Interviewer: The target is a methyltransferase type 11 domain-containing protein from Sphingomonadales.

Target sequence: MHDDMNPPEIFDRRRRRSLQARARHRTGDMFLWNHIAQDLAERLSAVTRPFEHALIIGPIARWQADILPPHVRYTLATLREDKASADCVVVLDEDRLPFAQGSFDLVISAGTLDSVNDLPGALIQIRRILRPDGLFLGHMFGAGTLSTLKSMLLEADAERVTPHIHPQIDLRSAADLIVRAGFNLPVADQDNSIIRYADWRAIISDIRDAGIGNALSGPRAFLGKDITARLDDIFAKRKDAHGKVTECFAHVHLSGWAPSETQPRPAKRGSAQVSLADILSKDREA

Starting minibinder: MSEREIKRSNPERRARVLLQMIYEEAMHHAKKNDEDSADRVKRELAEAFKKLYDNKVNAGEFDSEESRENFKDFFQEQAEKYDKKVDKRF

Predicted complex (target, then binder):
Amino acid sequence: MHDDMNPPEIFDRRRRRSLQARARHRTGDMFLWNHIAQDLAERLSAVTRPFEHALIIGPIARWQADILPPHVRYTLATLREDKASADCVVVLDEDRLPFAQGSFDLVISAGTLDSVNDLPGALIQIRRILRPDGLFLGHMFGAGTLSTLKSMLLEADAERVTPHIHPQIDLRSAADLIVRAGFNLPVADQDNSIIRYADWRAIISDIRDAGIGNALSGPRAFLGKDITARLDDIFAKRKDAHGKVTECFAHVHLSGWAPSETQPRPAKRGSAQVSLADILSKDREA
Amino acid sequence: MSEREIKRSNPERRARVLLQMIYEEAMHHAKKNDEDSADRVKRELAEAFKKLYDNKVNAGEFDSEESRENFKDFFQEQAEKYDKKVDKRF
């Protein structure tokens, strides 16, 4: 007899935390988090209004100095207790936020939304903890991420149907979720990091360095000697003329504003004097 | 670490997204009942768009003069697109 009222969670919350805790002790170049942090900083720099109190969720919190203007107060929320700065550090899961409505005017979450058990609920909670006119900047790994590694693992482990890579959503589905969560003027877009690897083990090392390994519930997806020998052969056959295999990390970016009474309303077109089409005309005076 | 290559992102794609965010911020905070909203919004957008353009050119990861000119043409095309979007909303 199955109990359909309490299905097992897709992701193991303790495993998520363990993967991130182990990543903190790794000494790799952290290029994925550096890329995400730089991207978030660039997006935030496009916003002209000031912020007073930000919440930063996930491992990206370690990059707060690269992302936030220096005067913004911030709370760091990690999936695991962190001994870093004594200011405002909270352990949480994104779908179990312990904050009051209207607590922050900026919420940033990156790299971990794709392994949240209740992603729609998480986005609704993020909207609720934002003050009116508050901004959400989100990032998750989307459909297409690690597609090459996934294909190789499926080929190498064809006799056992064992999940090795998280199910991920595509850009359209993510856009639908942000709209359904009730954000105003949502923006969703995708950018890809394309990396060419000489060794499949370097792919695994980058995944471990980022703390984004397999957090699926159930039996561990273990790579025994038989599987790793098959992966060596499969990878060698897939190398291009330069000895490399191409891999992808799909970056799905989400943003939206919490509702406010000051939202614009349609008005009849006026006789505007300013033209955006002329903003580059001064550069052509030569 | 094994030798790997990380490909650079497309500057036009990045600019397209940032322009959209600048536009959405301006529209989100525009006051209701203000008949001058189109002019004020366009002035704010013009300043922000120009700053974005200058920052991208100064960061200057263009392989050639042709690619820089292509980016300028792309950006002008985007400015015209948003000019129409503001007029449509106001």

Designer: All structures and binding outcomes here are computed predictions, with no measurements behind them.

Interviewer: Round one changes the binder's Arg13 to Ala and Leu45 to His. Arg13 grazes target Gln190 and Asp191, and Leu45 rests on target Leu276. What's the binding outcome?

Designer: A predicted reduction. Ala13 makes no lasting contact, while His45 still meets Leu276. A polar ring may suit that leucine poorly, but either mutation could be responsible.

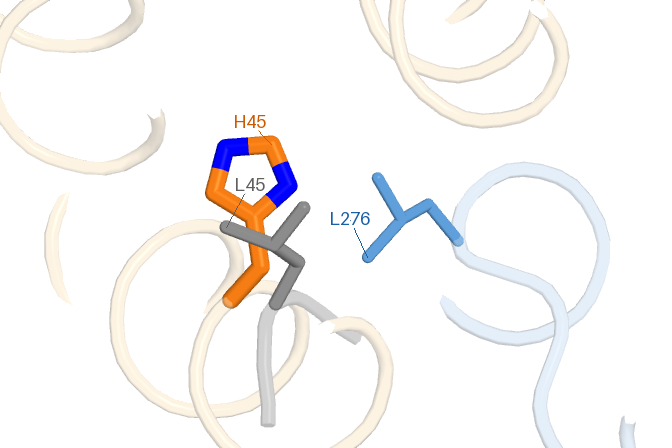
Leu45 to His beside target Leu276, with the old side chain gray, the new one orange and target residues blue. In every panel, a dashed line is a polar contact in that particular model; some don't hold up in repeat predictions, and the text doesn't count them.

Interviewer: Binder His28 hydrogen-bonds to target Asp133 and lies against Leu185 and Trp257. Briefly: His28 to Arg and binding?

Designer: No real effect is predicted. Arginine keeps those partners and forms a salt bridge with Asp133, but nearby target Arg49 may offset that through repulsion. The starting design remains the template.

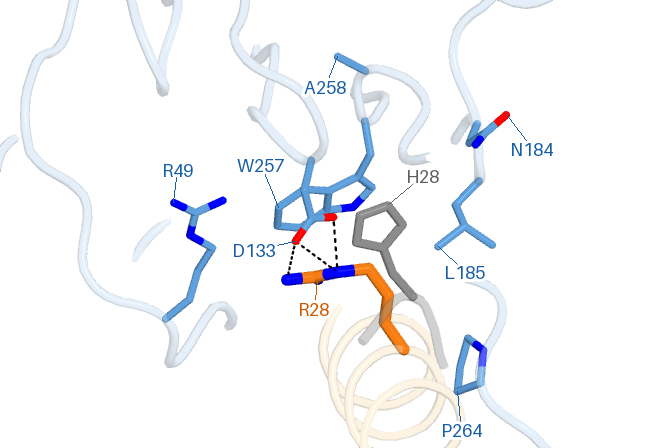
His28 to Arg among target Arg49, Asp133, Leu185 and Trp257.

Interviewer: Binder Glu5 pairs backbones with target Arg196 and forms salt bridges with it and Lys244. Binder Arg43 touches target Val274. With Glu5 to Leu and Arg43 to Phe, does the binder hold on differently?

Designer: Yes, it loses hold in the model. Phe43 adds target Ile279, but Leu5 only brushes its neighbors. Losing the charge and backbone pairing may outweigh the added packing.

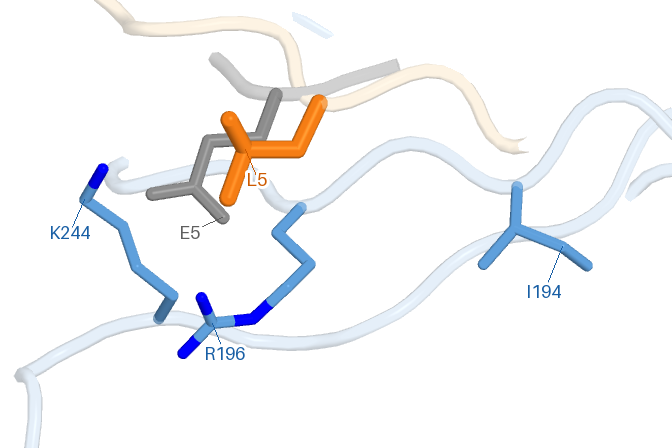
Glu5 to Leu near target Ile194, Arg196 and Lys244.

Interviewer: Binder Phe49 sits on target Ile279, and binder Tyr82 skims target Leu276. Rate Phe49 to Trp with Tyr82 to Gly for affinity.

Designer: Negative, the prediction says. Trp49 shifts onto Leu276 and Leu280, while Gly82 stays peripheral. The larger ring may disturb packing, or glycine may weaken the binder's third helix.

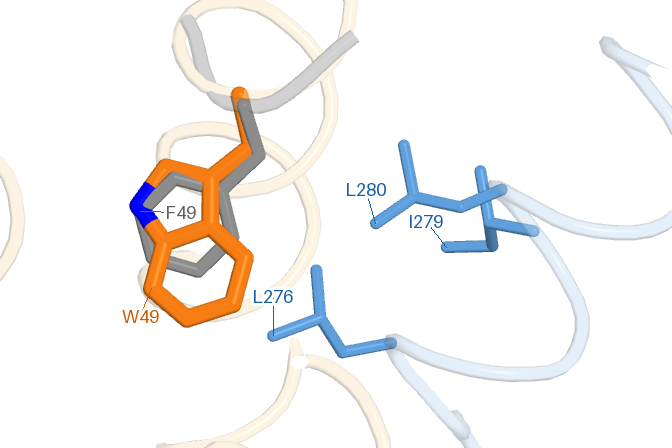
Phe49 to Trp beside target Leu276, Ile279 and Leu280.

Interviewer: Binder Lys72 leans on target Leu280. What's the outcome of Lys72 to Trp?

Designer: No meaningful shift is predicted. Tryptophan keeps Leu280 and reaches target Arg284, but contacts with target Ala272 and Val274 slip elsewhere, perhaps canceling the gain.

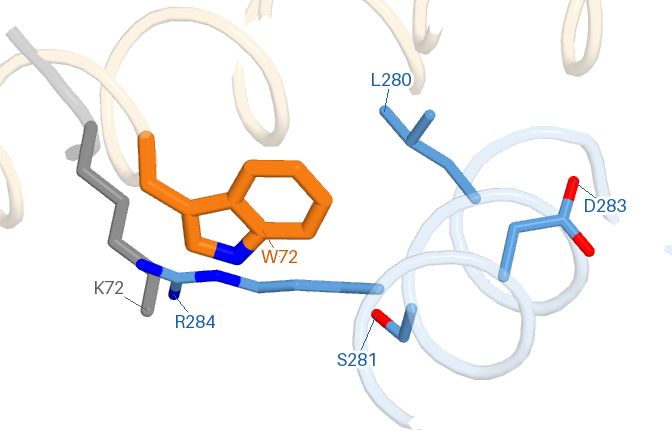
Lys72 to Trp beside target Leu280 and Arg284.

Interviewer: Binder Gln20 contacts target Val187, and binder Glu80 contacts target Ala277. Briefly: Gln20 to Asn with Glu80 to Trp?

Designer: The pair impairs predicted binding. The shorter Asn20 hardly reaches Val187, and Trp80 finds no partner beyond Ala277. Lost reach is a plausible cause, though neither mutation is isolated.

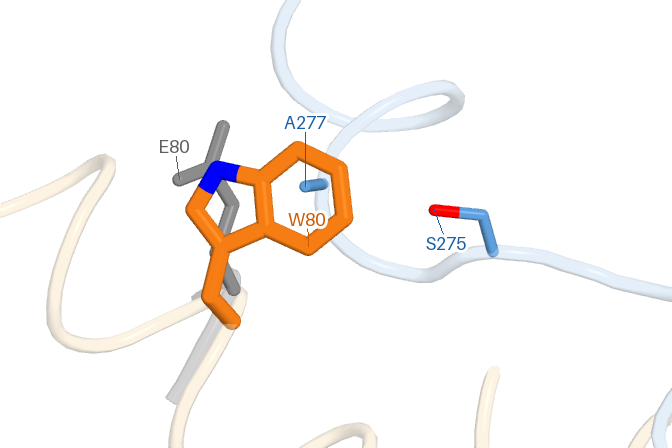
Glu80 to Trp near target Ser275 and Ala277.

Interviewer: Binder Lys56 forms a salt bridge with target Glu42. Does Lys56 to Phe change the hold?

Designer: Yes, it is predicted to hold on far better, and this becomes the template. Phe56 scarcely meets Glu42, so its own contacts don't explain the gain. The binder's N-terminal loop also rearranges, picking up target Asp29 and Leu32 while giving up bonds to Arg196, so the effect may be indirect.

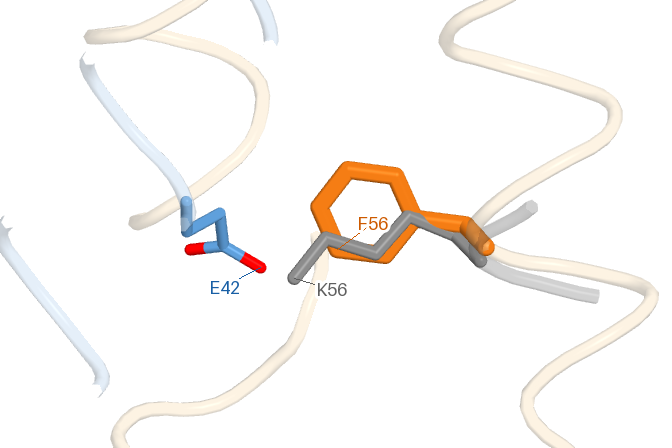
Lys56 to Phe near target Glu42.

Interviewer: In this template, binder Arg13 forms a salt bridge with target Asp191 and hydrogen-bonds to the Gln190 backbone. Rate Arg13 to Tyr.

Designer: Strongly negative, by prediction. Tyrosine keeps the backbone bond and adds a hydrogen bond to target Asp189, but merely lies against Asp191. This acidic patch probably prefers a positive charge here. The binder's loop also loses target Asp29 and Leu32.

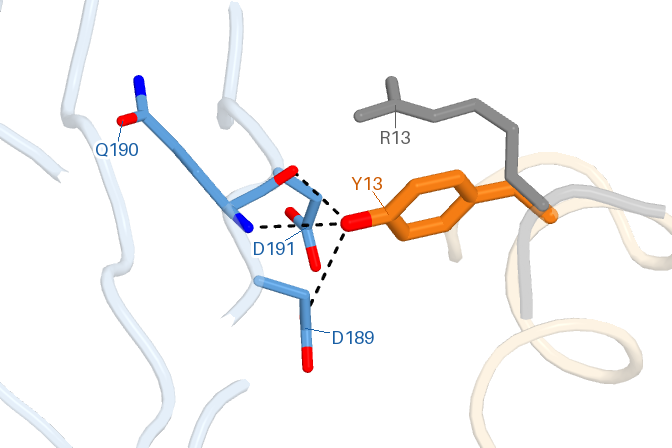
Arg13 to Tyr beside target Asp189, Gln190 and Asp191.

Interviewer: Binder Val17 rests against target Asp189, and binder Phe75 against target Leu280. What comes of Val17 to Lys with Phe75 to Asn?

Designer: A large predicted reduction. Lys17 gains salt bridges with target Asp39 and Asp191 and a hydrogen bond to His253, while Asn75 nearly loses Leu280. Burying lysine may be costly, as may removing an aromatic that could support the binder's fold.

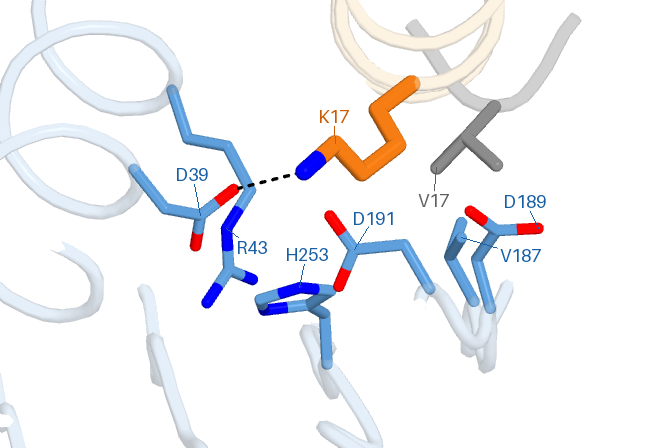
Val17 to Lys among target Asp39, Asp189, Asp191 and His253.

Interviewer: Binder Ser37 has no stable partner, and binder Leu45 sits on target Leu276. Briefly: Ser37 to Ile with Leu45 to Glu?

Designer: They severely impair modelled binding. Ile37 reaches target Arg265, Glu45 stays against Leu276, and the binder shifts position. As with histidine earlier, a polar group probably suits that leucine poorly, though both rounds include a second mutation.

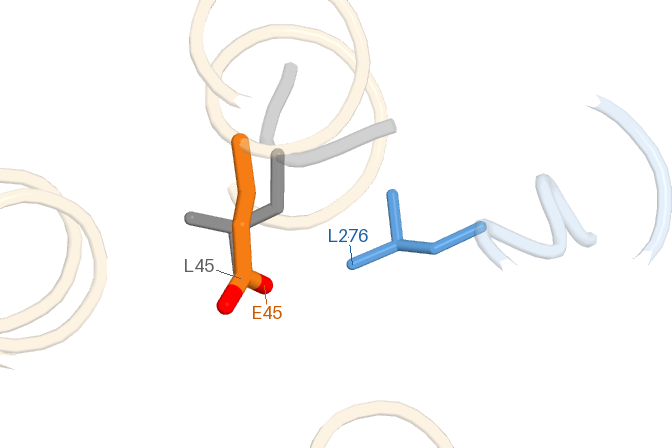
Leu45 to Glu beside target Leu276.

Interviewer: Binder Met21 lies against target Arg43 and Val187. If we swap in Met21 to Lys, is the hold any different?

Designer: Yes, it is expected to loosen. Lysine keeps Val187 and forms a salt bridge with target Asp189, but its charge sits near Arg43 and the binder moves. Repulsion is a likely reason.

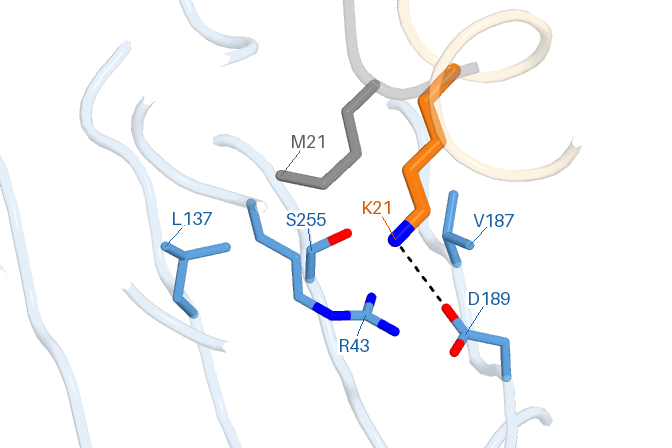
Met21 to Lys among target Arg43, Val187 and Asp189.

Interviewer: Binder Glu24 touches target Leu185 and Val187. Binder His29 contacts target Arg49, Asp133 and Trp257, hydrogen-bonding to Arg49. Rate Glu24 to Ala with His29 to Phe.

Designer: Positive in the prediction, so both join Phe56 in the template. Ala24 keeps Leu185, and Phe29 keeps all three partners without the hydrogen bond. Removing a charge from a nonpolar patch may help, as may phenylalanine's fit against Trp257; the credit can't be divided.

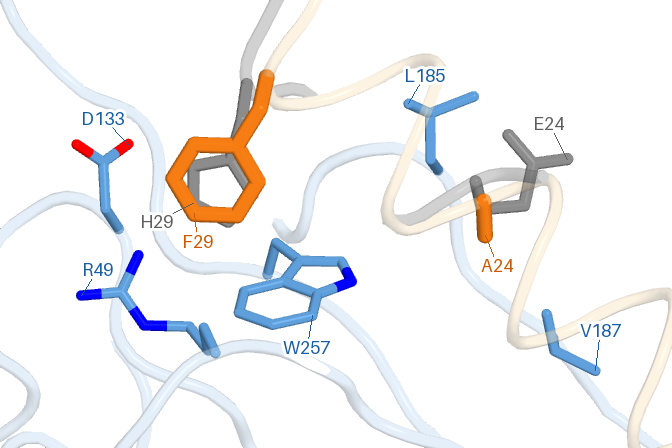
Glu24 to Ala and His29 to Phe near target Arg49, Asp133, Leu185, Val187 and Trp257.

Interviewer: Binder Met21 still meets target Arg43 and Val187, and binder Lys50 touches target Asp283. What's the outcome of Met21 to Ile with Lys50 to Ile?

Designer: No meaningful predicted shift, so the template stands. Ile21 keeps both partners, and Ile50 adds target Leu280. Position 21 seems to accept another uncharged, hydrophobic side chain.

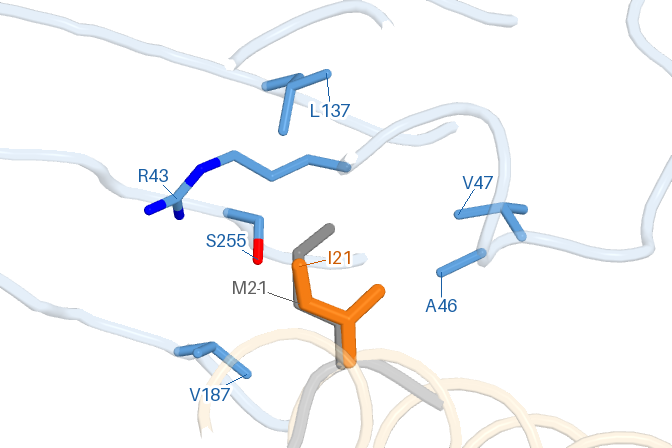
Met21 to Ile beside target Arg43 and Val187.

Interviewer: Binder Arg14 forms a salt bridge with target Glu42. Binder Glu25 nestles against target Val47, Thr48 and Trp257, hydrogen-bonding to Thr48 and the backbones of Thr48 and Arg49. Briefly: Arg14 to Val with Glu25 to Trp?

Designer: They greatly impair predicted binding, leaving no reliable placement from which to read contacts. Valine can't form the salt bridge, and tryptophan can't accept those hydrogen bonds, so either loss could matter.

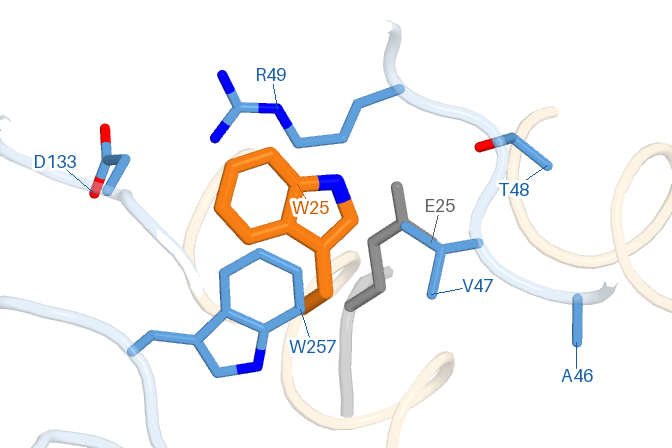
Glu25 to Trp near target Val47, Thr48, Arg49 and Trp257.

Interviewer: Which design is best overall?

Designer: The one carrying Glu24 to Ala, His29 to Phe and Lys56 to Phe. Its interface is confidently modelled, and its predicted binding is far better than the start's.

Final sequence: MSEREIKRSNPERRARVLLQMIYAEAMHFAKKNDEDSADRVKRELAEAFKKLYDNFVNAGEFDSEESRENFKDFFQEQAEKYDKKVDKRF

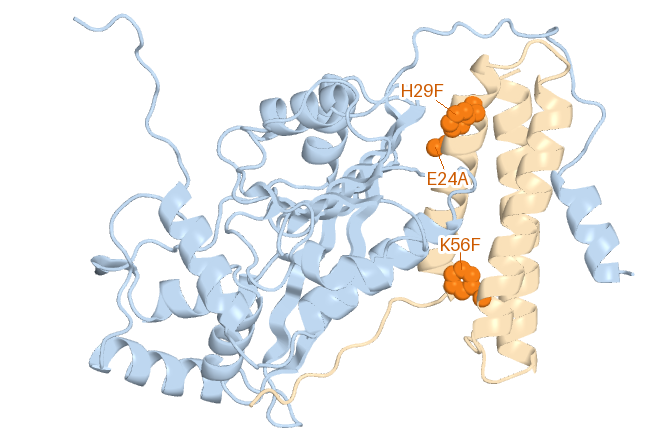
The final complex, with the target pale blue, the binder pale orange and side chains that differ from the start as orange spheres.

Interviewer: What does this target want from a binder?

Designer: Along the binder's first helix, the predictions favor Arg13 and Arg14 facing target Asp191 and Glu42, an uncharged hydrophobic residue at 21, and Glu25 bonding to the target's Thr48 loop. They also favor Ala24 and Phe29 together, against target Leu185 and Trp257.

The binder's other helices hold the target's C-terminal stretch, where Leu45 and Phe49 offer nonpolar surfaces to Leu276 and Leu280, and Asp39 and Asp83 hydrogen-bond to the target backbone. Phenylalanine at binder position 56 is strongly favored over lysine, for unclear reasons.

The predictions argue against positive charge beside target Arg43 and, less firmly, against polar replacements for binder Leu45 or Phe75. Extra bulk or a new salt bridge is not enough by itself to improve predicted binding.